Side-chain swaps in a minibinder against bacterial thioredoxin

Target, bacterial thioredoxin: MANQDDSQPIDISDETFEAEVLESTKPVVVDFWAPWCGPCRMIAPALKELAQEYEGRLRVAKLNTDENQEVAMQYGIMGIPTMIFFHDGEEVDRIVGALPKPALKSRFDSVLNQFEETGASA

Starting minibinder: QRRFFMSARRRRLYERYREMYRHMRENGVSPEALEVFEHYGEFFDDPDIDLDLLDEALLQFVAEAFGLDPSDFESFEELFDYLMQ

The two are predicted to dock like this:
Amino acid sequence: MANQDDSQPIDISDETFEAEVLESTKPVVVDFWAPWCGPCRMIAPALKELAQEYEGRLRVAKLNTDENQEVAMQYGIMGIPTMIFFHDGEEVDRIVGALPKPALKSRFDSVLNQFEETGASA
Amino acid sequence: QRRFFMSARRRRLYERYREMYRHMRENGVSPEALEVFEHYGEFFDDPDIDLDLLDEALLQFVAEAFGLDPSDFESFEELFDYLMQ
């Protein structure tokens, strides 16, 4: 079940954020977006591709800020798109603004490399 | 041999992007913002990129870098004309 869900970005909400993001055993990138946001829509295909490419290693989640305002307020989202990387329930990196796929991929790799080097129980 | 046909609109938008990057460097935009904006050139390597959305992304980024409200402009081309006059 989880592997099929991880091959595409998952839609999350204020109600599912804790379970799908903070309690995840894998790193999660959360894309804070809204339907009216052109740059958000522009990077969506890249995020869909990256979700497929990183299946099993990193989860891509999308949170619509028009419908879900509590998490956005909690993490101080001041502009969209904003992508926040989480590992073990903690924010470990954030990207403010749109980035093209190669730059997004580089940030994904940077986050994964940090945790693979240190090991989960070190 | 050319990889793919570039529309006149894509070429014009790319030229404006390059000119704006140079303008931002010359006018003291932060190194952090310049680094992010430099990556925007990579969007032009995607033959399927939606040029309306790319224009909107350029508008949003550049307006904010100069402390302007992106909603005051209909397009990046308009913002470009405003800043470069």
């Amino acid at each position: 079940m989880a592997n099929q869900d991880d091959s595409q970005p998952i839609d999350i909400s204020d109600e599912t954020f804790e379970a799908e993001v903070l309690e995840s055993t894998k790193p999660v990138v959360v894309d804070f977006w809204a339907p009216w946001c052109g740059p958000c829509r522009m990077i969506a295909p890249a995020l869909k591709e990256l979700a497929q490419e990183y299946e099993g290693r990193l989860r891509v989640a999308k949170l619509n800020t028009d419908e879900n305002q509590e998490v956005a307020m909690q993490y101080g989202i001041m502009g969209i798109p904003t992508m926040i990387f989480f590992h073990d329930g903690e924010e470990v990196d954030r990207i403010v603004g749109a980035l093209p796929k190669p730059a997004l991929k580089s940030r994904f790799d940077s986050v994964l490399n940090q945790f693979e080097e240190t090991g989960a129980s070190a | 041999q050319r990889r793919f046909f570039m529309s006149a609109r894509r070429r014009r938008l790319y030229e404006r992007y390059r000119e704006m990057y140079r303008h931002m460097r010359e006018n003291g935009v932060s190194p952090e913002a310049l680094e992010v904006f430099e990556h925007y050139g990579e969007f032009f390597d995607d033959p399927d990129i939606d040029l309306d959305l790319l224009d909107e992304a350029l508008l949003q980024f550049v307006a904010e870098a100069f402390g302007l409200d992106p909603s005051d402009f209909e397009s990046f081309e308009e913002l470009f004309d405003y800043l470069m006059q």

All structures and binding outcomes described here were computed, and none was checked by experiment.

1. Tyr40Ile+Ile49Phe greatly reduced predicted binding relative to the starting binder, which served as the first reference. Binder Tyr40, in helix 2, had hydrogen-bonded to the backbone of target Ala98, and Ile49, in the following loop, had rested against target Met42. The mutant could not be placed reliably on the target, so its contacts were unknown, and neither swap could be blamed alone.

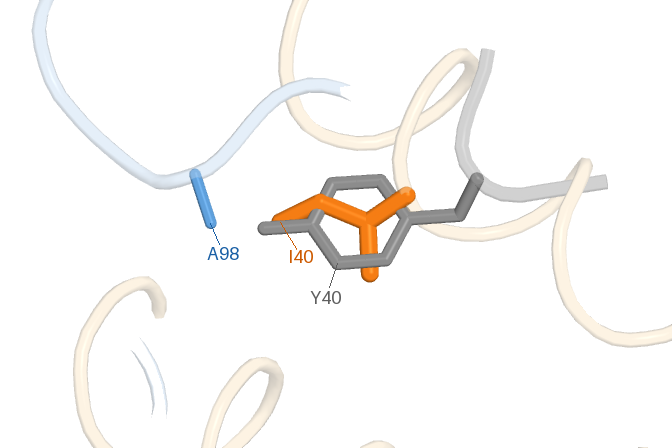
Tyr40Ile near target Ala98, with the old side chain in gray, the new one in orange and the target in blue. In every panel, a dashed line is a polar contact in that particular model; a bond that most other predictions lack is treated as absent in the text.

2. Leu53Phe+Leu54Ile had a negative predicted effect. Both leucines, in binder helix 3, had contacted target Met42, and Leu53 had also met target Gly38. No dependable binding mode emerged. A bulkier ring or a β-branched side chain may have fitted poorly against this target helix.

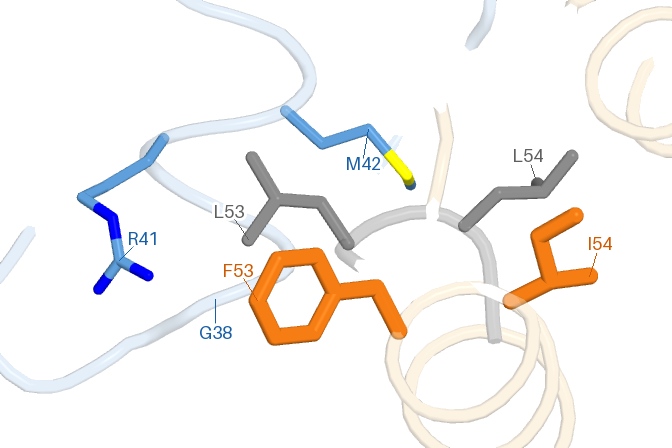
Leu53Phe+Leu54Ile beside target Gly38, Arg41 and Met42.

3. With Leu53Ile+Glu56Thr, predicted affinity fell. In the reference, binder Glu56 lay against target Pro39 and hydrogen-bonded to the backbone of target Gly38, which binder Leu53 also touched. The mutant's placement was uncertain, but threonine may have been too short for that bond, and both new residues are β-branched, which can be awkward in a helix.

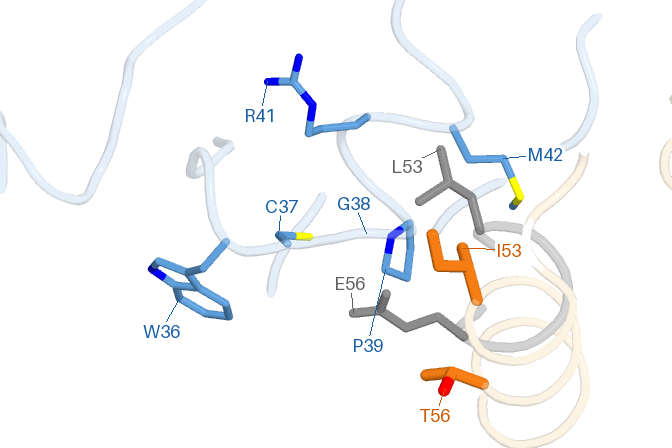
Leu53Ile+Glu56Thr with target Trp36, Cys37, Gly38, Pro39, Arg41 and Met42.

4. Phe43Tyr improved predicted binding, and the mutant became the reference. In binder helix 2, Phe43 had sat among target Met42, Ala98, Leu99 and Pro100. Tyrosine kept the Met42 and Pro100 contacts and formed a hydrogen bond to the Ala98 backbone, which suggested that the site suited a ring with a polar tip. Elsewhere, binder Val36 gained contact with target Leu99, and binder Phe61 with target Gly97.

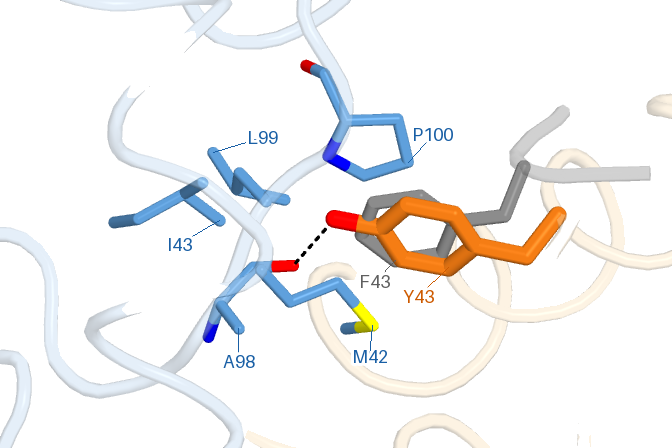
Phe43Tyr among target Met42, Ile43, Ala98, Leu99 and Pro100.

5. The modelled interface deteriorated sharply with Asn27Gln+Tyr40Phe. Binder Asn27, in helix 1, had made no lasting contact with the target, whereas Tyr40 had both leaned on target Ala98 and bonded to its backbone. The mutant had no trustworthy placement. Loss of the hydroxyl seemed the likelier cause, although this pair did not separate the swaps.

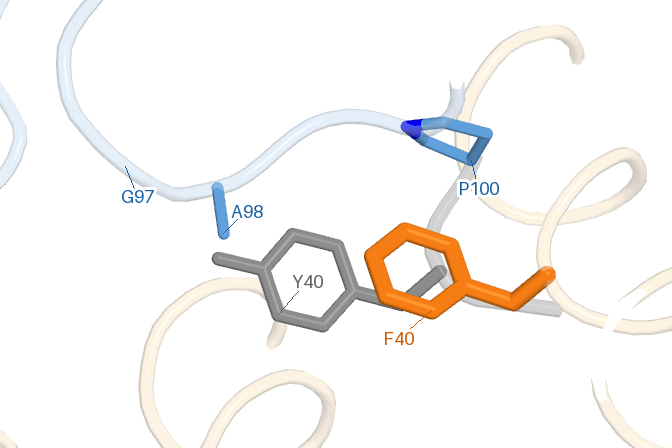
Tyr40Phe near target Gly97, Ala98 and Pro100.

6. Tyr40Phe alone also had a large negative predicted effect. Phenylalanine retained the ring but lacked the hydroxyl for bonding to the backbone of target Ala98, and the binder no longer settled into a reliable position. By inference, this particular reference depended on that bond.

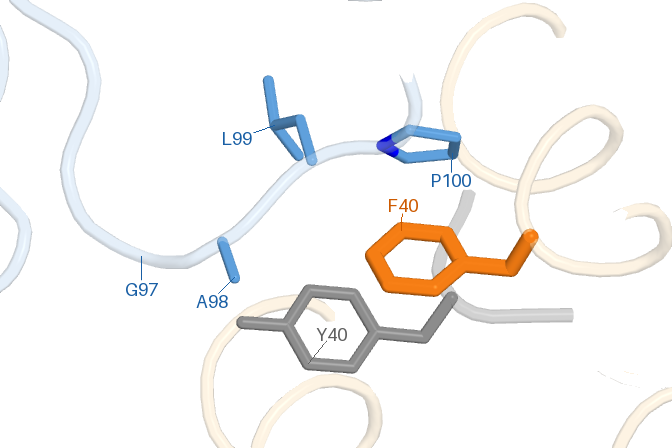
Tyr40Phe beside target Gly97, Ala98, Leu99 and Pro100.

7. Predicted affinity fell steeply for Tyr40Phe+Glu42Gln. Besides removing the hydroxyl, this mutant neutralized binder Glu42, a helix 2 residue that had lain against target Pro100. The arrangement of the complex was again uncertain, with no sign that the second swap compensated for the first.

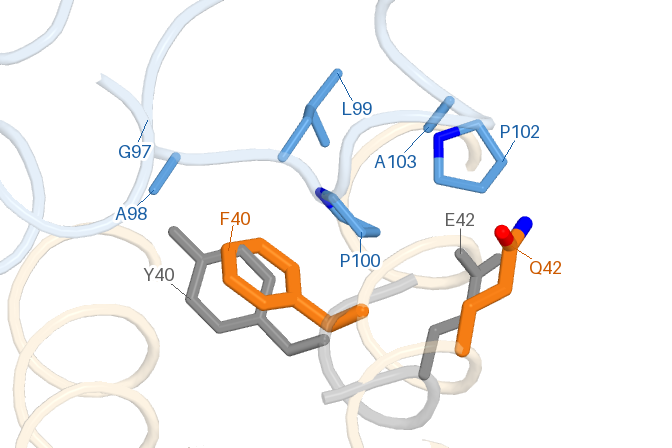
Tyr40Phe+Glu42Gln with target Gly97 to Pro100, Pro102 and Ala103.

8. Glu42Gln by itself strongly reduced predicted binding. The binder's new glutamine touched target Pro100 just as glutamate had, so the contacts did not explain the result. Because the two side chains are similar in size, the negative charge may have mattered.

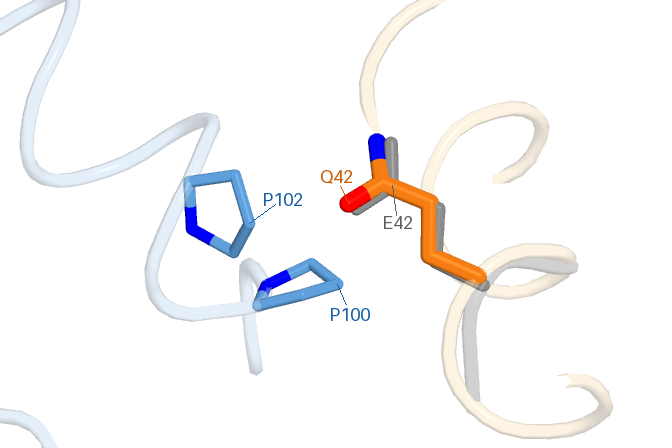
Glu42Gln next to target Pro100 and Pro102.

9. Val36Thr+Leu53Ala raised predicted affinity, and both swaps were carried forward. Binder position 36, in helix 2, moved from target Leu99 to Ala103. Binder Leu53 had reached only target Gly38 in the reference, whereas Ala53 nestled against Gly38, Pro39 and Met42. The whole binder shifted: its His39 exchanged target Leu99 and Ala103 for Pro102, its Tyr40 gained target Pro100 as its Glu42 lost it, and its Leu54 met target Met42. The small alanine plausibly let helix 3 sit more snugly, though neither swap was tested alone.

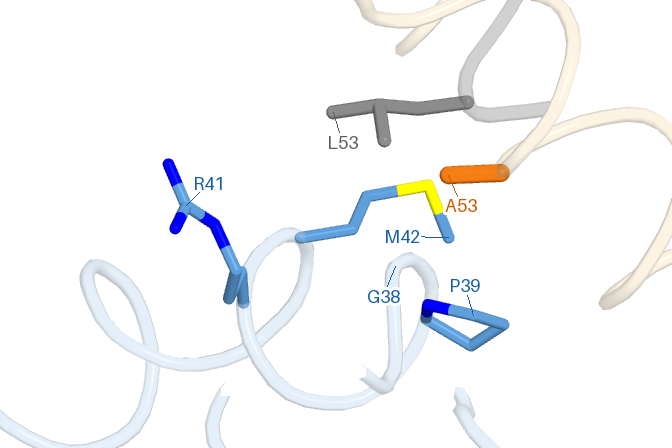
Leu53Ala facing target Gly38, Pro39, Arg41 and Met42.

10. Glu64Gln had a positive predicted effect and was added to the reference. Glu64, in binder helix 3, had only grazed target Val96. Glutamine packed against that residue and hydrogen-bonded to its backbone. An amide can donate a hydrogen bond where a carboxylate cannot, and it is easier to bury beside a nonpolar residue, which probably accounted for the gain.

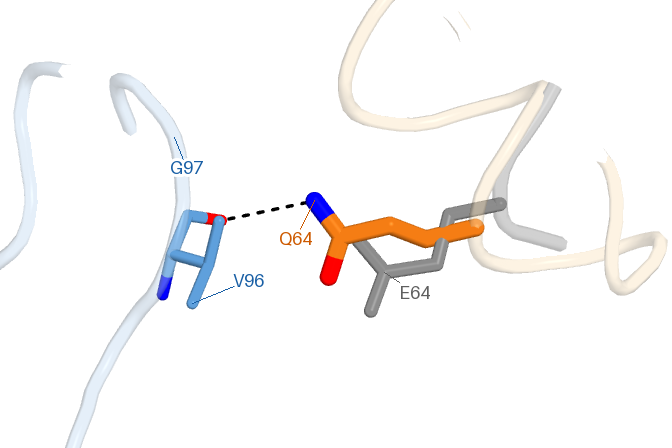
Glu64Gln beside target Val96 and Gly97.

11. Thr36Leu+Tyr40Phe was expected to hurt binding severely. Binder Leu36 touched target Ala103, as threonine had. Binder Phe40 kept target Pro100 and gained Leu99, but lost both the packing and the backbone bond at Ala98. This agreed with the earlier Tyr40Phe mutants, although a cost from leucine could not be excluded.

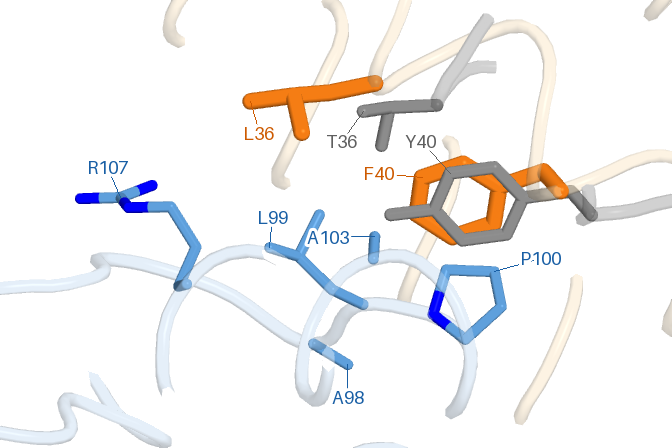
Thr36Leu+Tyr40Phe with target Ala98, Leu99, Pro100, Ala103 and Arg107.

12. Ala8Pro left predicted binding essentially unchanged and was not retained. Neither residue at this position in binder helix 1 made persistent contact with the target. Proline can disturb a helix, but any such effect apparently did not reach the interface.

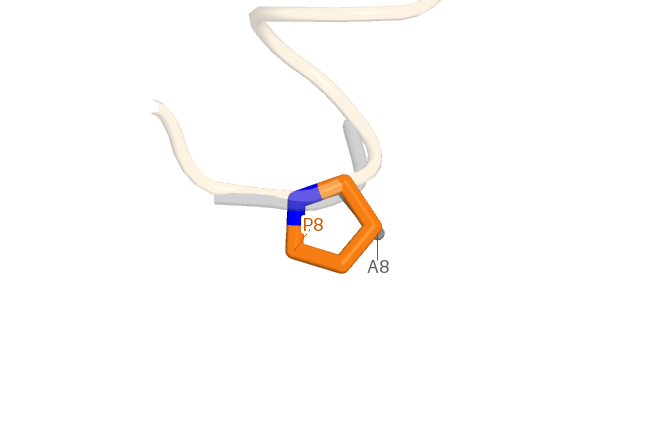
Ala8Pro, with no target residue near enough to be drawn.

13. With Ala53Tyr, the modelled interface deteriorated greatly. The binder's tyrosine kept target Gly38 and Met42 but traded Pro39 for Arg41. The binder also moved: its Thr36 went from target Ala103 to Leu99, its His39 returned from target Pro102 to Leu99 and Ala103, and its Tyr40 lost target Pro100. The large ring thus appeared to undo much of the repositioning seen in mutant 9.

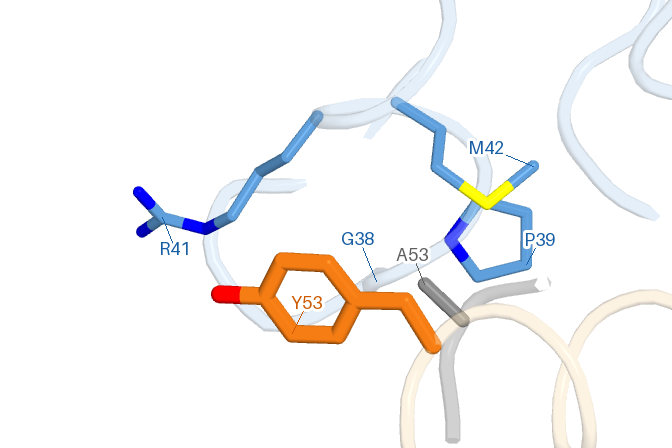
Ala53Tyr facing target Gly38, Pro39, Arg41 and Met42.

14. Ala53Pro+Glu56Phe caused a large fall in predicted affinity. Binder Pro53 held target Gly38 and Pro39 but not Met42, while binder Phe56 lay on Pro39 as glutamate had. The salt bridge between binder Asp50 and target Arg41 disappeared, as did the contact of binder Phe61 with target Leu99 and the bond from binder Gln64 to target Val96. Binder Tyr40 gained target Leu99. These scattered losses suggested that helix 3 was seated differently, through either swap or both.

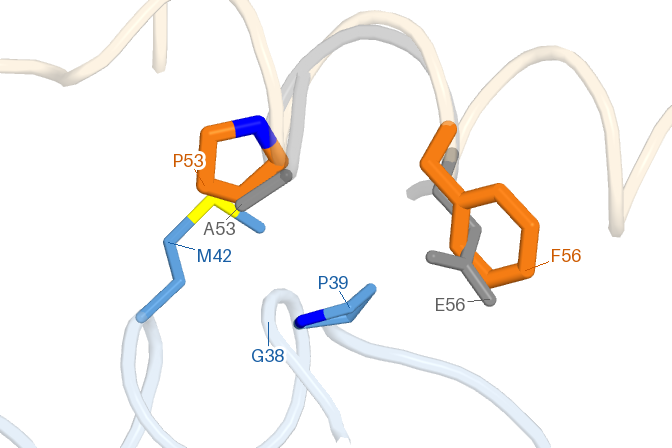
Ala53Pro+Glu56Phe beside target Gly38, Pro39 and Met42.

15. Predicted binding was much reduced by Thr36Tyr+Gln60Phe. Binder Tyr36 kept target Ala103 and added packing and a hydrogen bond with target Ser106. In binder helix 3, however, Gln60 had bonded to the backbone of target Ile80, and Phe60 merely brushed target Val96 and Gly97. Giving up that bond without firm packing in return may have outweighed the new contacts, but the swaps were not separated.

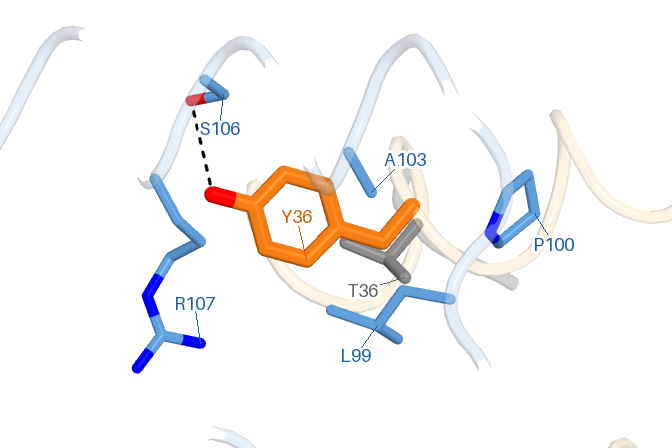
Thr36Tyr near target Leu99, Pro100, Ala103, Ser106 and Arg107.

16. The predicted effect of Ala53Gly was strongly negative. Without the methyl group, this binder position made only faint contact with target Gly38, Pro39 and Met42. Binder Ala57 picked up target Met42, and binder Thr36 lost target Ala103. Alanine therefore seemed to supply useful packing despite its small size, and glycine may also have loosened the helix.

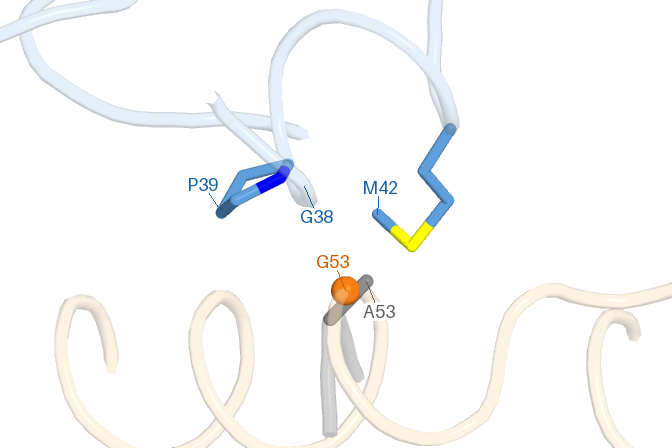
Ala53Gly opposite target Gly38, Pro39 and Met42.

17. Tyr40Phe+Gln60Met improved the modelled interface, giving a new reference. Binder Phe40 gave up target Ala98 and its backbone bond, and lay against target Leu99 and Pro100. Binder Met60 replaced the backbone bond to target Ile80 with packing against target Val96. Two polar anchors were thus exchanged for nonpolar contacts. Since every earlier Tyr40Phe mutant had fared badly, including one with the same Phe40 contacts, the flexible methionine may have offset the missing hydroxyl or made it unnecessary. Gln60Met was not tested alone, so the gain belonged to the pair.

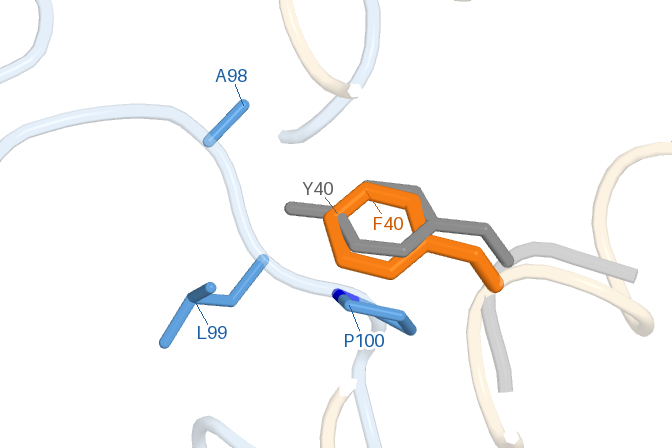
Tyr40Phe beside target Ala98, Leu99 and Pro100.

18. Phe61Glu lowered predicted affinity. The ring of Phe61, in binder helix 3, had rested on target Leu99, which glutamate scarcely reached. A charged side chain was presumably a poor partner for this hydrophobic residue.

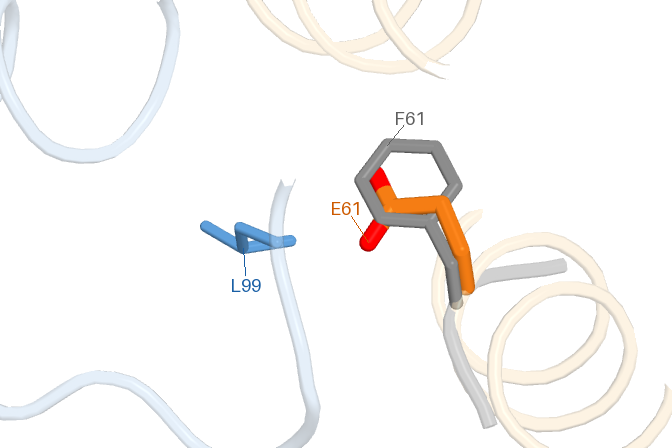
Phe61Glu next to target Leu99.

19. Ala53Tyr, made on the updated reference, was again expected to hurt binding greatly. Binder Tyr53 contacted target Gly38, Arg41 and Met42, and this time hydrogen-bonded to Arg41. It nevertheless lost target Pro39, and binder Gln64 lost its bond to the backbone of target Val96. The added bond apparently could not make up for the extra bulk.

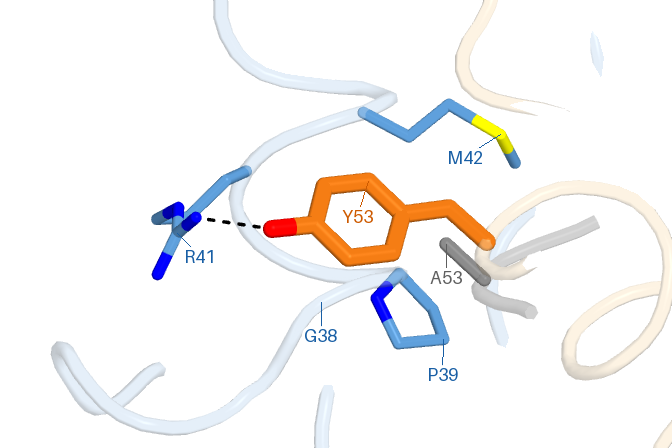
Ala53Tyr with target Gly38, Pro39, Arg41 and Met42.

The best design overall was mutant 17, which carried Val36Thr+Tyr40Phe+Phe43Tyr+Leu53Ala+Gln60Met+Glu64Gln. Its predicted binding was greatly improved over the start, and its interface was modelled with confidence.

Final minibinder: QRRFFMSARRRRLYERYREMYRHMRENGVSPEALETFEHFGEYFDDPDIDLDALDEALLMFVAQAFGLDPSDFESFEELFDYLMQ

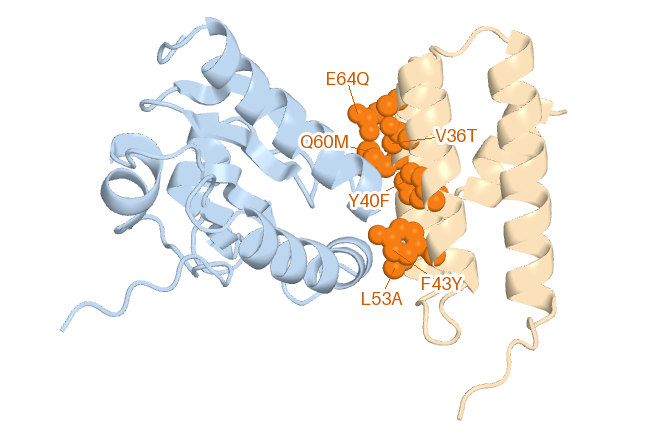
The final complex, with the target in pale blue, the binder in pale orange and the side chains that differ from the start as orange spheres.

Taken together, the predictions favored a binder that covered two neighboring patches of thioredoxin. At the target helix bearing Gly38, Pro39 and Met42, they favored alanine at binder position 53, small enough to fit closely yet still able to pack. Around it, binder Ile49 and Leu54 supplied nonpolar contact with target Met42, binder Glu56 lay on target Pro39, and binder Asp50 formed a salt bridge with target Arg41.

Along the target stretch from Val96 to Pro100, the predictions favored hydrophobic packing combined with neutral groups that bonded to the backbone. Binder Tyr43 spanned the two patches, touching target Met42 and Pro100, and its hydrogen bond went to the backbone of target Leu99 in the final model. The rings of binder Phe40 and Phe61 covered target Leu99, while binder Met60 packed against target Val96 and binder Gln64 bonded to that residue's backbone. At the edge, binder Thr36 met target Ala103, and binder His39 and Glu42 met target Pro102.

The predictions argued against glycine or tyrosine at binder position 53, glutamate at 61 or 64, and glutamine in place of Glu42. Proline, phenylalanine and isoleucine at 53, larger residues at 36 and phenylalanine at 60 also fared poorly, though each was seen only in a double swap. Tyrosine was preferred at binder position 40 except when phenylalanine arrived together with Met60, so the predicted value of a hydrogen bond had to be judged alongside the packing around it.